The target is cytidine deaminase: MEQEKIIQQEMYKRATELILKRYPKGWGGAAVIHSEDGQYFTSVSIETANSSVDLCIEVGSMCEAHKYNVRVTHCLCVVRDDENSQFKVLSPCGVCQERLRFWGTDVKVGVTTPDNTLKFVSLNELQPYHWTNAYQPEELEHFQD

The starting minibinder is: NLEEKLLELIEEAKEVLSEEARKIFEEAEEKILEAYEEMEETGTNQKVIKLDEDGEITIIVIQAFTNNIDYILLFVFLKDGSMFVFVV

Predicted structure:
């Protein structure tokens, strides 16, 4: 079985395992990040009474990957409405997509599909009209000073 | 009780899969159950069933876990490189 499929299987397994353990009843969601060195980081959201300050499901995994200074290759977010509902893959929201660009536009993300299959696409494929396309790579480097 | 969960996933898969994929899945059902029995006998937590690469379903993977939570996953790999995943 190809290495890419093995990574995708393992990410899905870890996400659903975390949901089953952490949210055995009611709504649940978990994220998984795979890094270039083969590590997997998992996280759940932080939700507050003031939803404007919630931390997305993916944020904890992003922070942990950056803590170890490893390159993120894949990100997956899985949710379910309750213990009687099917698991769903959620495409990353716009904020999470922007955060993932930190590791490059070839990062692959799990996306929502009409038939609820597990499918990954690159950030490039997900953001074909991103504002950075207006600049050459060397022009973008000038914003990092 | 994992066998009952696997039977539930098999029925769920039959309801969700396209007619072409469902026929192949139904033909493989006995292999899925035999693979699960072998998993129980050997204490392994995964079995891979390779099917005809020209068919709509190319690979079926069964994973079963009994640590803190008993649960089982059924991965059904489609020829286009995507996969259905069923879990209970």
């Amino acid at each position: 079985m190809e290495q890419e499929k093995i990574i995708q299987q393992e990410m899905y397994k870890r996400a659903t395992e975390l949901i089953l353990k952490r949210y055995p009843k009611g709504w649940g969601g978990a994220a998984v990040i795979h890094s270039e060195d083969g590590q997997y980081f998992t996280s759940v959201s932080i939700e507050t009474a003031n939803s404007s300050v919630d931390l997305c499901i993916e944020v904890g995994s992003m922070c942990e990957a950056h803590k170890y200074n490893v390159r993120v290759t894949h990100c997956l977010c899985v949710v379910r409405d309750d213990e009687n509902s099917q698991f769903k893959v959620l495409s990353p929201c716009g904020v999470c997509q922007e955060r993932l660009r930190f590791w490059g536009t070839d990062v692959k993300v799990g996306v929502t599909t009409p038939d609820n299959t597990l499918k990954f696409v690159s950030l490039n494929e997900l953001q074909p009209y991103h504002w950075t396309n207006a600049y050459q790579p060397e022009e973008l480097e000038h914003f990092q000073d | 009780n994992l066998e009952e969960k696997l039977l539930e996933l098999i029925e769920e898969a039959k309801e969700v899969l396209s007619e072409e994929a469902r026929k192949i899945f139904e033909e493989a059902e006995e292999k899925i159950l035999e693979a699960y029995e072998e998993m129980e006998e050997t204490g392994t937590n995964q079995k891979v069933i390779k099917l005809d690469e020209d068919g709509e379903i190319t690979i079926i993977v069964i994973q079963a876990f009994t640590n803190n939570i008993d649960y089982i996953l059924l991965f059904v790999f489609l020829k286009d490189g995507s996969m259905f995943v069923f879990v209970v």

Every structure and outcome here is a computed prediction, and none comes from a measurement.

## Design 1

With the starting binder as the template, what is changing phenylalanine 84 to serine predicted to do to binding?

Result: It impairs predicted binding, so the template stays. Phe84, on the binder's fourth strand, rests against target loop residues Asp115 and Thr117. The variant cannot be placed reliably on the target, but serine is probably too small to cover the same surface.

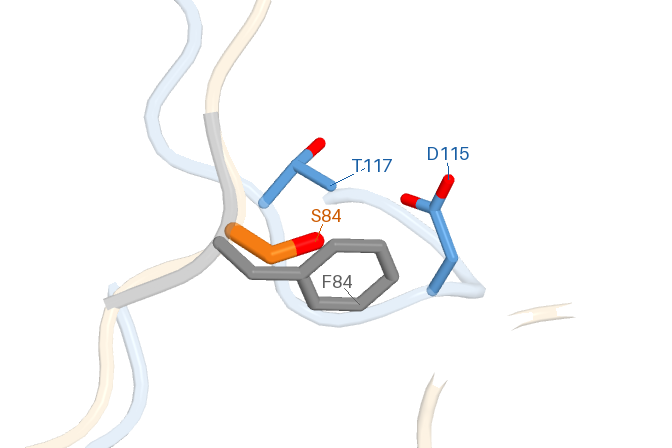
Phenylalanine 84 to serine, with the old side chain in gray, the new one in orange, and target residues Asp115 and Thr117 in blue. Here and below, any dashes link polar atoms that lie close in one sampled model; the text counts only contacts that most of the models share.

## Design 2

What is the expected net effect of changing both tyrosine 71 to serine and phenylalanine 84 to aspartate?

Result: A net loss in predicted binding. In the template, Tyr71 on the third strand meets target Glu17 and Leu20, while Phe84 lies against target Asp115 and Thr117. No dependable model of the new complex emerges. Removing two rings and putting an acid near Asp115 could both hurt, but their effects cannot be separated.

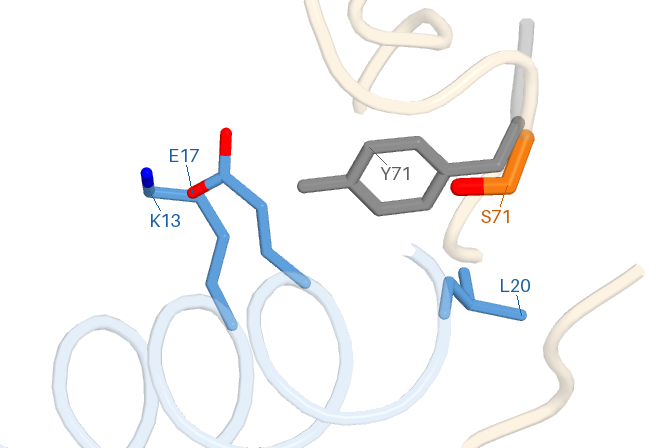
Tyrosine 71 to serine, overlaid on the template's pose beside target Lys13, Glu17 and Leu20.

## Design 3

Does changing phenylalanine 75 to lysine and phenylalanine 77 to serine lower the predicted affinity?

Result: Yes, predicted affinity falls. Both rings project from the binder's third strand, Phe75 toward target Gln9 and Phe77 toward target Met1, Lys5 and Gln9. The variant's position is uncertain. Lost packing is a plausible cause, though neither change can be blamed individually.

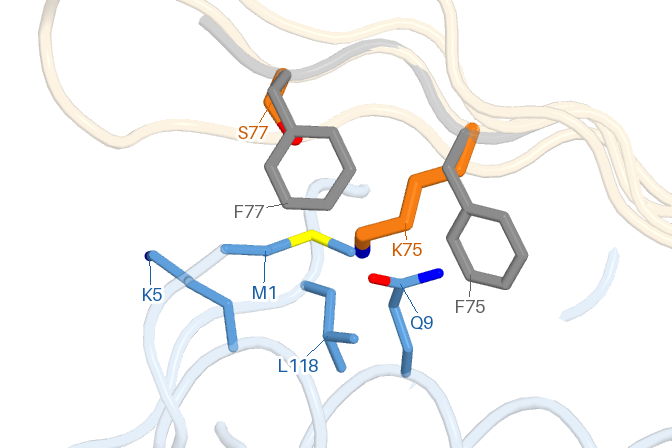
Phenylalanine 75 to lysine and phenylalanine 77 to serine, overlaid on the template's pose with target Met1, Lys5, Gln9 and Leu118.

## Design 4

Could changing isoleucine 69 to tryptophan cost the binder some of its modelled grip?

Result: Yes, the modelled grip loosens. Ile69 sits in a binder loop and touches Leu20 and Lys21 on the target's helix. Tryptophan's broad, rigid rings may not fit there, although the variant gives no trustworthy pose in which to check.

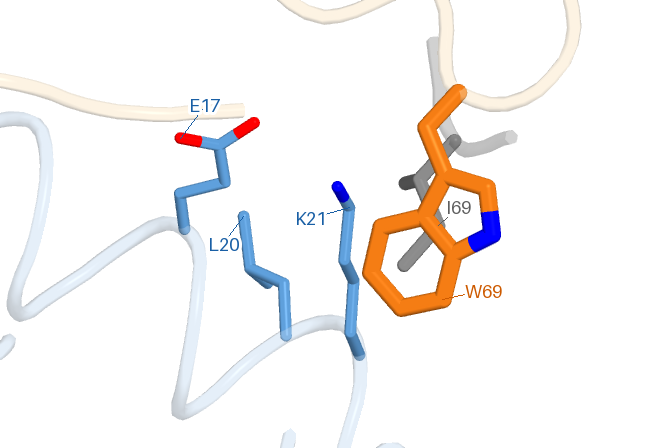
Isoleucine 69 to tryptophan, superimposed on the template's pose near target Glu17, Leu20 and Lys21.

## Design 5

How is binding expected to respond to changing phenylalanine 77 to serine and methionine 83 to phenylalanine?

Result: Predicted binding is impaired. Binder Phe77 contacts target Met1, Lys5 and Gln9. Met83, on the fourth strand, lies against target Leu118 and shares a backbone hydrogen bond with it. A stiff ring might disturb that pairing, but the new arrangement is unresolved and either change could be responsible.

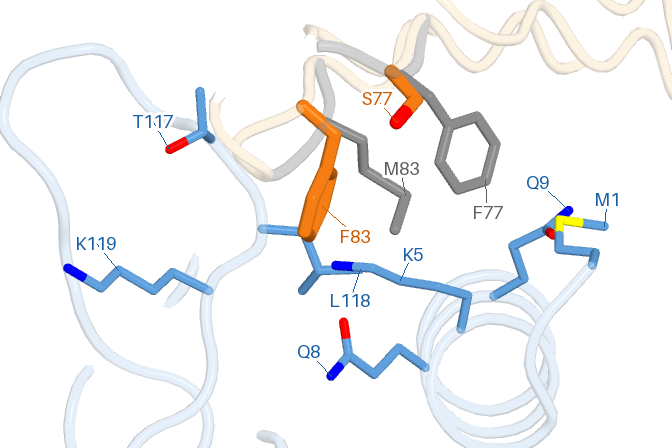
Methionine 83 to phenylalanine and phenylalanine 77 to serine, overlaid on the template's pose with target residues including Lys5, Gln9 and Leu118.

## Design 6

What is the net effect on computed binding of changing glutamine 63 to valine?

Result: A net loss in computed binding. Gln63, on the binder's second strand, only grazes target Gln9 and Lys13, and the valine variant has no reliable placement. Such light contacts do not explain the loss.

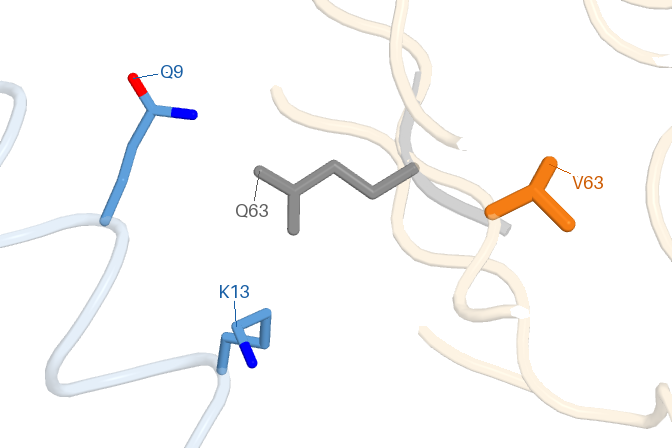
Glutamine 63 to valine, superimposed on the template's pose beside target Gln9 and Lys13.

## Design 7

Does the variant combining tyrosine 71 to tryptophan with serine 82 to leucine lose predicted affinity?

Result: Yes, it is predicted to bind less well. Binder Tyr71 rests on target Glu17 and Leu20, while Ser82 on the fourth strand just brushes target Thr117 and Leu118. Both replacements add bulk, so crowding at either site is possible, but the modelled complex is too uncertain to tell.

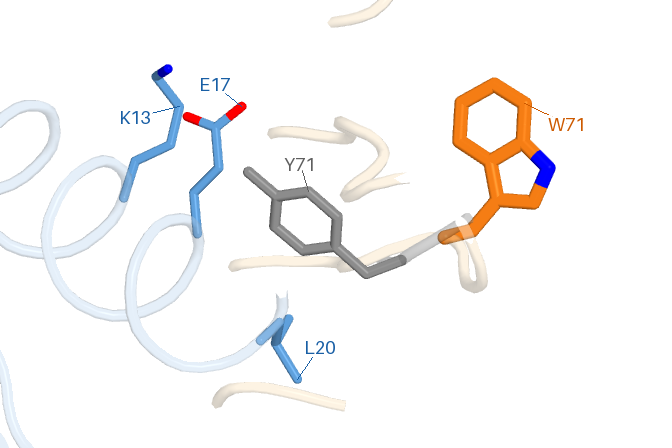
Tyrosine 71 to tryptophan, overlaid on the template's pose near target Lys13, Glu17 and Leu20.

## Design 8

Could changing valine 85 to threonine loosen the binder's predicted grip?

Result: Yes, the predicted grip weakens. Val85, on the binder's fourth strand, nestles against target Tyr12 and Leu118. Threonine has nearly the same shape but swaps a methyl group for a hydroxyl. Although its contacts are unresolved, this suggests that the patch prefers a nonpolar partner.

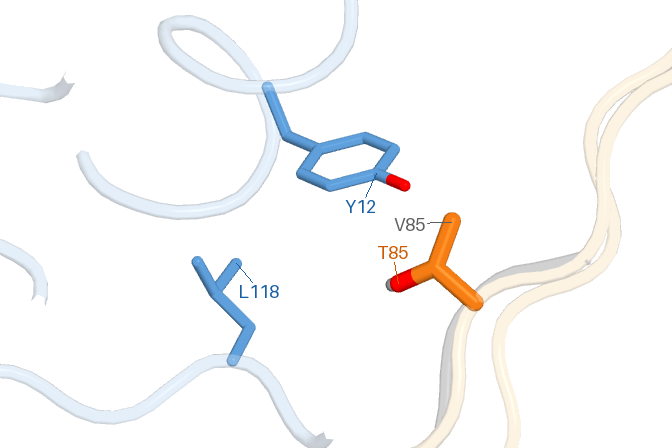
Valine 85 to threonine, superimposed on the template's pose with target Tyr12 and Leu118.

## Design 9

What does changing isoleucine 59 to glutamate do to modelled binding?

Result: It greatly enhances modelled binding, and this design becomes the template. Ile59, on the binder's second strand, has no consistent contact with the target. Glu59 forms a salt bridge with target Lys5, and binder Met83 gains contact with target Gln8. Pairing opposite charges probably helps anchor the binder's sheet to this end of the target's helix.

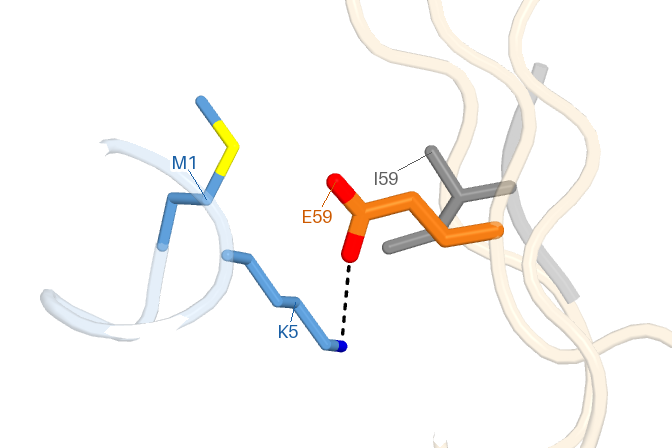
Isoleucine 59 to glutamate, shown with target Met1 and Lys5.

## Design 10

What net effect is predicted when the new template is altered by changing serine 82 to phenylalanine?

Result: A large net loss in predicted binding. Binder Ser82 skims target Thr117, Leu118 and Lys119, and with phenylalanine there the binder has no convincing pose. Light contact need not mean spare room, and a large ring may obstruct the approach to this target loop.

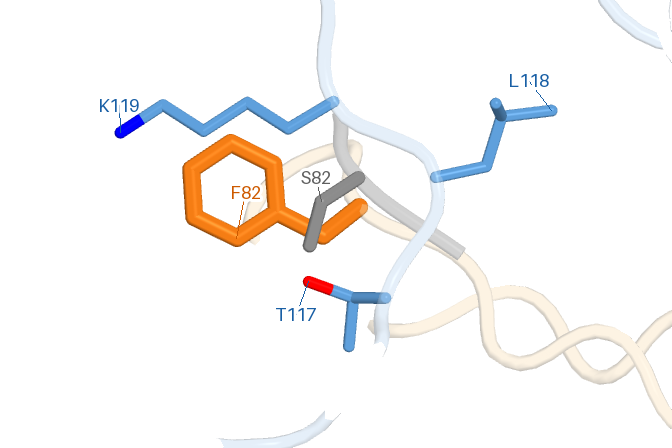
Serine 82 to phenylalanine beside target Thr117, Leu118 and Lys119.

## Design 11

Does the tyrosine 71 to glutamate variant lose computed affinity?

Result: Yes, computed affinity drops sharply. The binder's Tyr71 ring lies against target Glu17 and Leu20. Glutamate offers Leu20 less nonpolar surface and would bring a negative charge close to Glu17. Poorer packing and repulsion are likely causes, inferred from the template because the variant cannot be positioned with confidence.

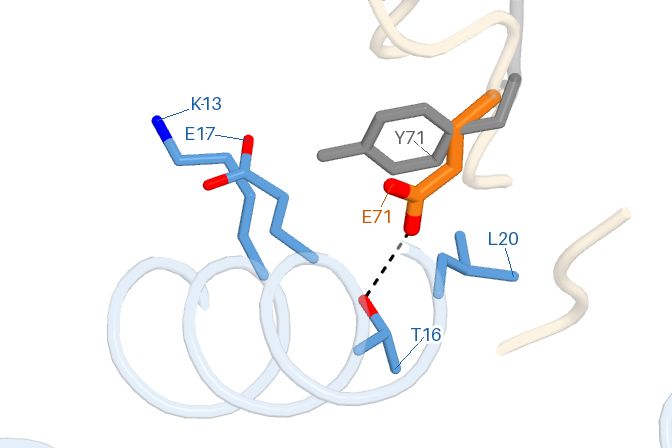
Tyrosine 71 to glutamate near target Lys13, Thr16, Glu17 and Leu20.

## Design 12

Could changing valine 61 to leucine cost the binder some of its expected grip?

Result: Yes, the grip is expected to loosen. Val61, on the binder's second strand, touches target Gln9, and Leu61 does the same, so the contacts leave the loss unexplained. One possibility is that valine, which branches close to the backbone, suits the strand better.

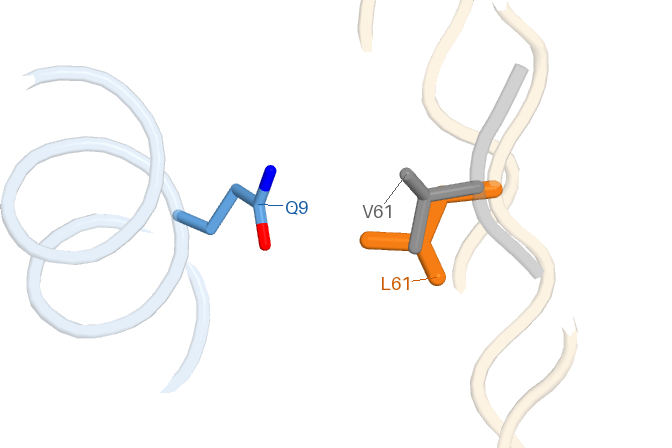
Valine 61 to leucine beside target Gln9.

## Design 13

What happens to predicted binding on changing phenylalanine 77 to serine and serine 82 to threonine?

Result: Predicted binding improves, and both changes join Glu59 in the template. Binder Phe77 lies against target Lys5 and Gln9, whereas Ser77 only brushes Lys5. At binder position 82, glancing contacts with target Thr117, Leu118 and Lys119 give way to firmer packing against Lys119. Elsewhere, binder Phe75 gains contact with target Tyr12, and binder Met83 reaches target Gln9 as binder Val61 loses it.

Threonine's extra methyl group may suit a space too tight for phenylalanine. Still, neither change is tested alone, and Ser77 also appears in two designs with weaker predicted binding, so the credit belongs to the pair.

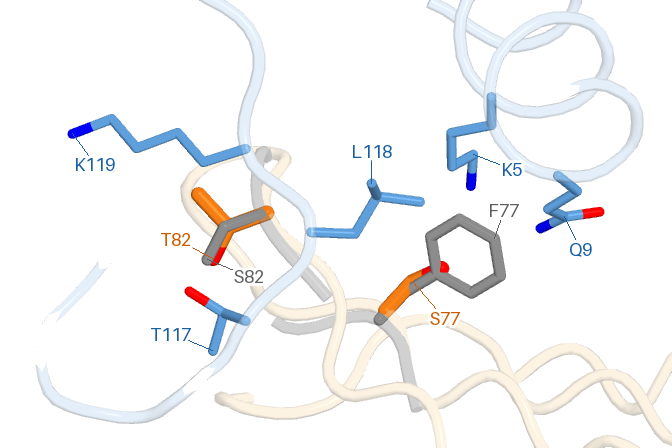
Serine 82 to threonine and phenylalanine 77 to serine, with target Lys5, Gln9, Thr117, Leu118 and Lys119.

## Design 14

What is the net effect on modelled binding of changing tyrosine 71 to phenylalanine?

Result: A net gain in modelled binding, and Phe71 is carried into the template. The ring keeps its contacts with target Glu17 and Leu20 and adds target Lys13. Val16, on the binder's first helix, also gains contact with target Asn116. Removing the hydroxyl may let the ring settle more closely against the carbon-rich parts of the target's side chains.

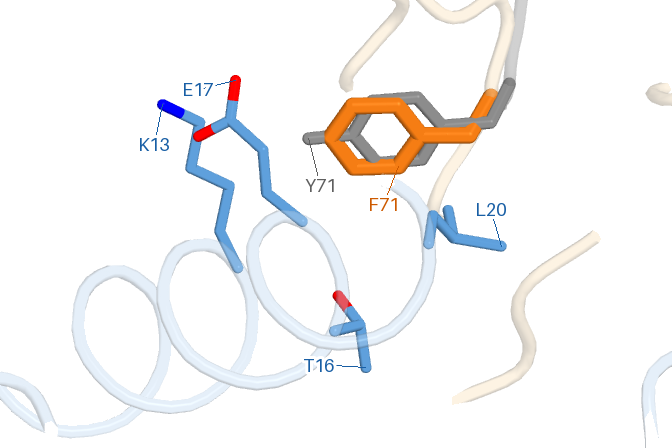
Tyrosine 71 to phenylalanine among target Lys13, Thr16, Glu17 and Leu20.

## Design 15

Is predicted affinity lost on changing glutamate 12 to aspartate and phenylalanine 86 to tyrosine?

Result: Yes, much predicted affinity is lost. Glu12, on the binder's first helix, hydrogen-bonds to target Gln86 and Asn116, while the shorter Asp12 makes no lasting contact. On the fourth strand, Tyr86 touches target Asn116 just as Phe86 does.

Distant contacts shift too. Binder Val16 loses target Asn116, and binder Phe71 loses target Lys13 and Glu17. Binder Phe65 picks up target Glu17 and Leu20, and binder Thr66 hydrogen-bonds to that glutamate. This suggests a less favorable seating of the binder, which either change could cause.

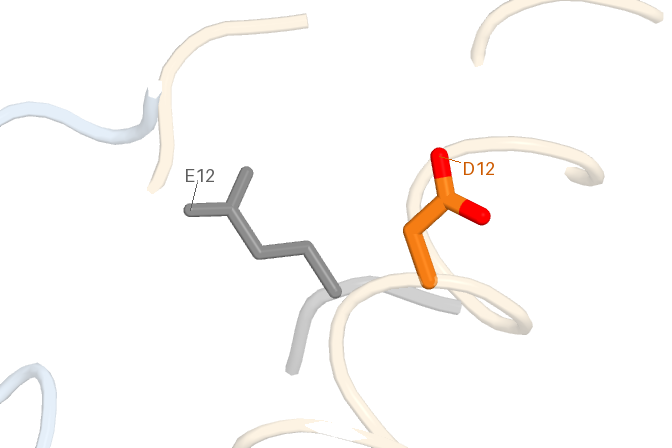
Glutamate 12 to aspartate, with the template overlaid on the new pose and no target residue near enough to be drawn.

## Design 16

Could changing glutamate 12 to glutamine weaken the binder's computed grip?

Result: No, the computed grip stays about the same, and the template keeps Glu12. Gln12 gives up the hydrogen bonds to target Gln86 and Asn116 and merely grazes Gln86. Those bonds therefore seem to add little, and their loss alone is unlikely to explain the previous design's result.

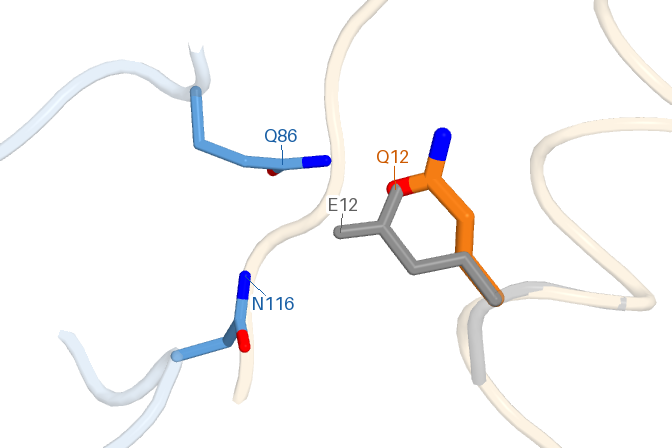
Glutamate 12 to glutamine, shown with target Gln86 and Asn116.

## Design 17

What is changing leucine 73 to tryptophan expected to do to binding?

Result: It severely impairs predicted binding. Leu73, on the binder's third strand, sits against target Tyr12 and Lys13. Trp73 keeps both, reaches target Glu17 and hydrogen-bonds to target Thr16, while binder Val85 regains target Leu118. However, binder Val16, Phe65 and Ile69 lose contact with target Asn116, Lys13 and Leu20, respectively. The larger side chain probably acts as a wedge, gaining local contacts at the expense of the wider fit.

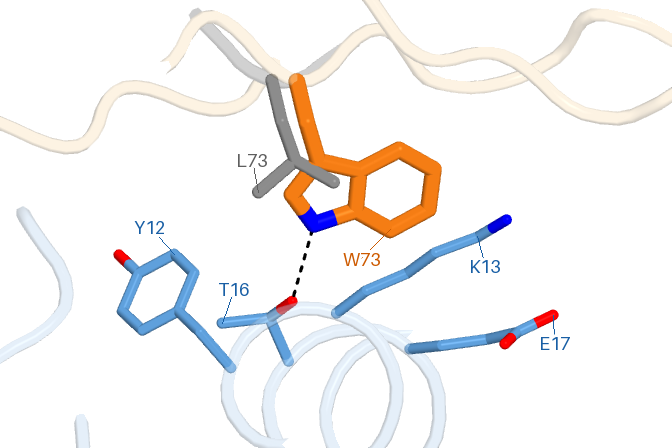
Leucine 73 to tryptophan beside target Tyr12, Lys13, Thr16 and Glu17.

## What the predictions favor

Design 14 is the best overall and is predicted to bind far better than the start. It carries isoleucine 59 to glutamate, tyrosine 71 to phenylalanine, phenylalanine 77 to serine and serine 82 to threonine.

Its sequence is: NLEEKLLELIEEAKEVLSEEARKIFEEAEEKILEAYEEMEETGTNQKVIKLDEDGEITEIVIQAFTNNIDFILLFVSLKDGTMFVFVV

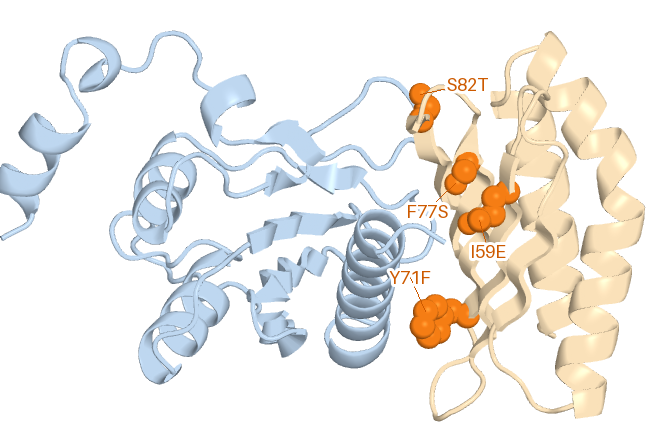
The whole final complex, with the target in pale blue, the binder in pale orange, and side chains that differ from the start as orange spheres.

The predictions favor a largely nonpolar binder sheet laid against the target's helix, with a glutamate at binder position 59 to pair with target Lys5. Along that helix, binder Phe75 meets target Gln9, Leu73 meets Tyr12 and Lys13, Phe65 meets Lys13, and Ile69 meets Leu20 and Lys21. Phenylalanine is the best residue tried at binder position 71, spanning target Lys13, Glu17 and Leu20.

The binder's fourth strand holds the target's loop, with backbone hydrogen bonds from Met83 to target Leu118 and from Val85 to target Asn116. Here the predictions favor a ring at position 84 and nonpolar valine at 85. They also favor a small residue at 82, where threonine helps in combination with Ser77. Binder position 12 accepts glutamate or glutamine about equally.

The predictions argue against added bulk at binder positions 69, 73 and 82, a negative charge at 71, and small polar residues at 84 and 85. They also favor keeping Val61 and Gln63, for reasons the contacts do not reveal. Extra contacts appear worthwhile only when the rest of the binder stays well seated.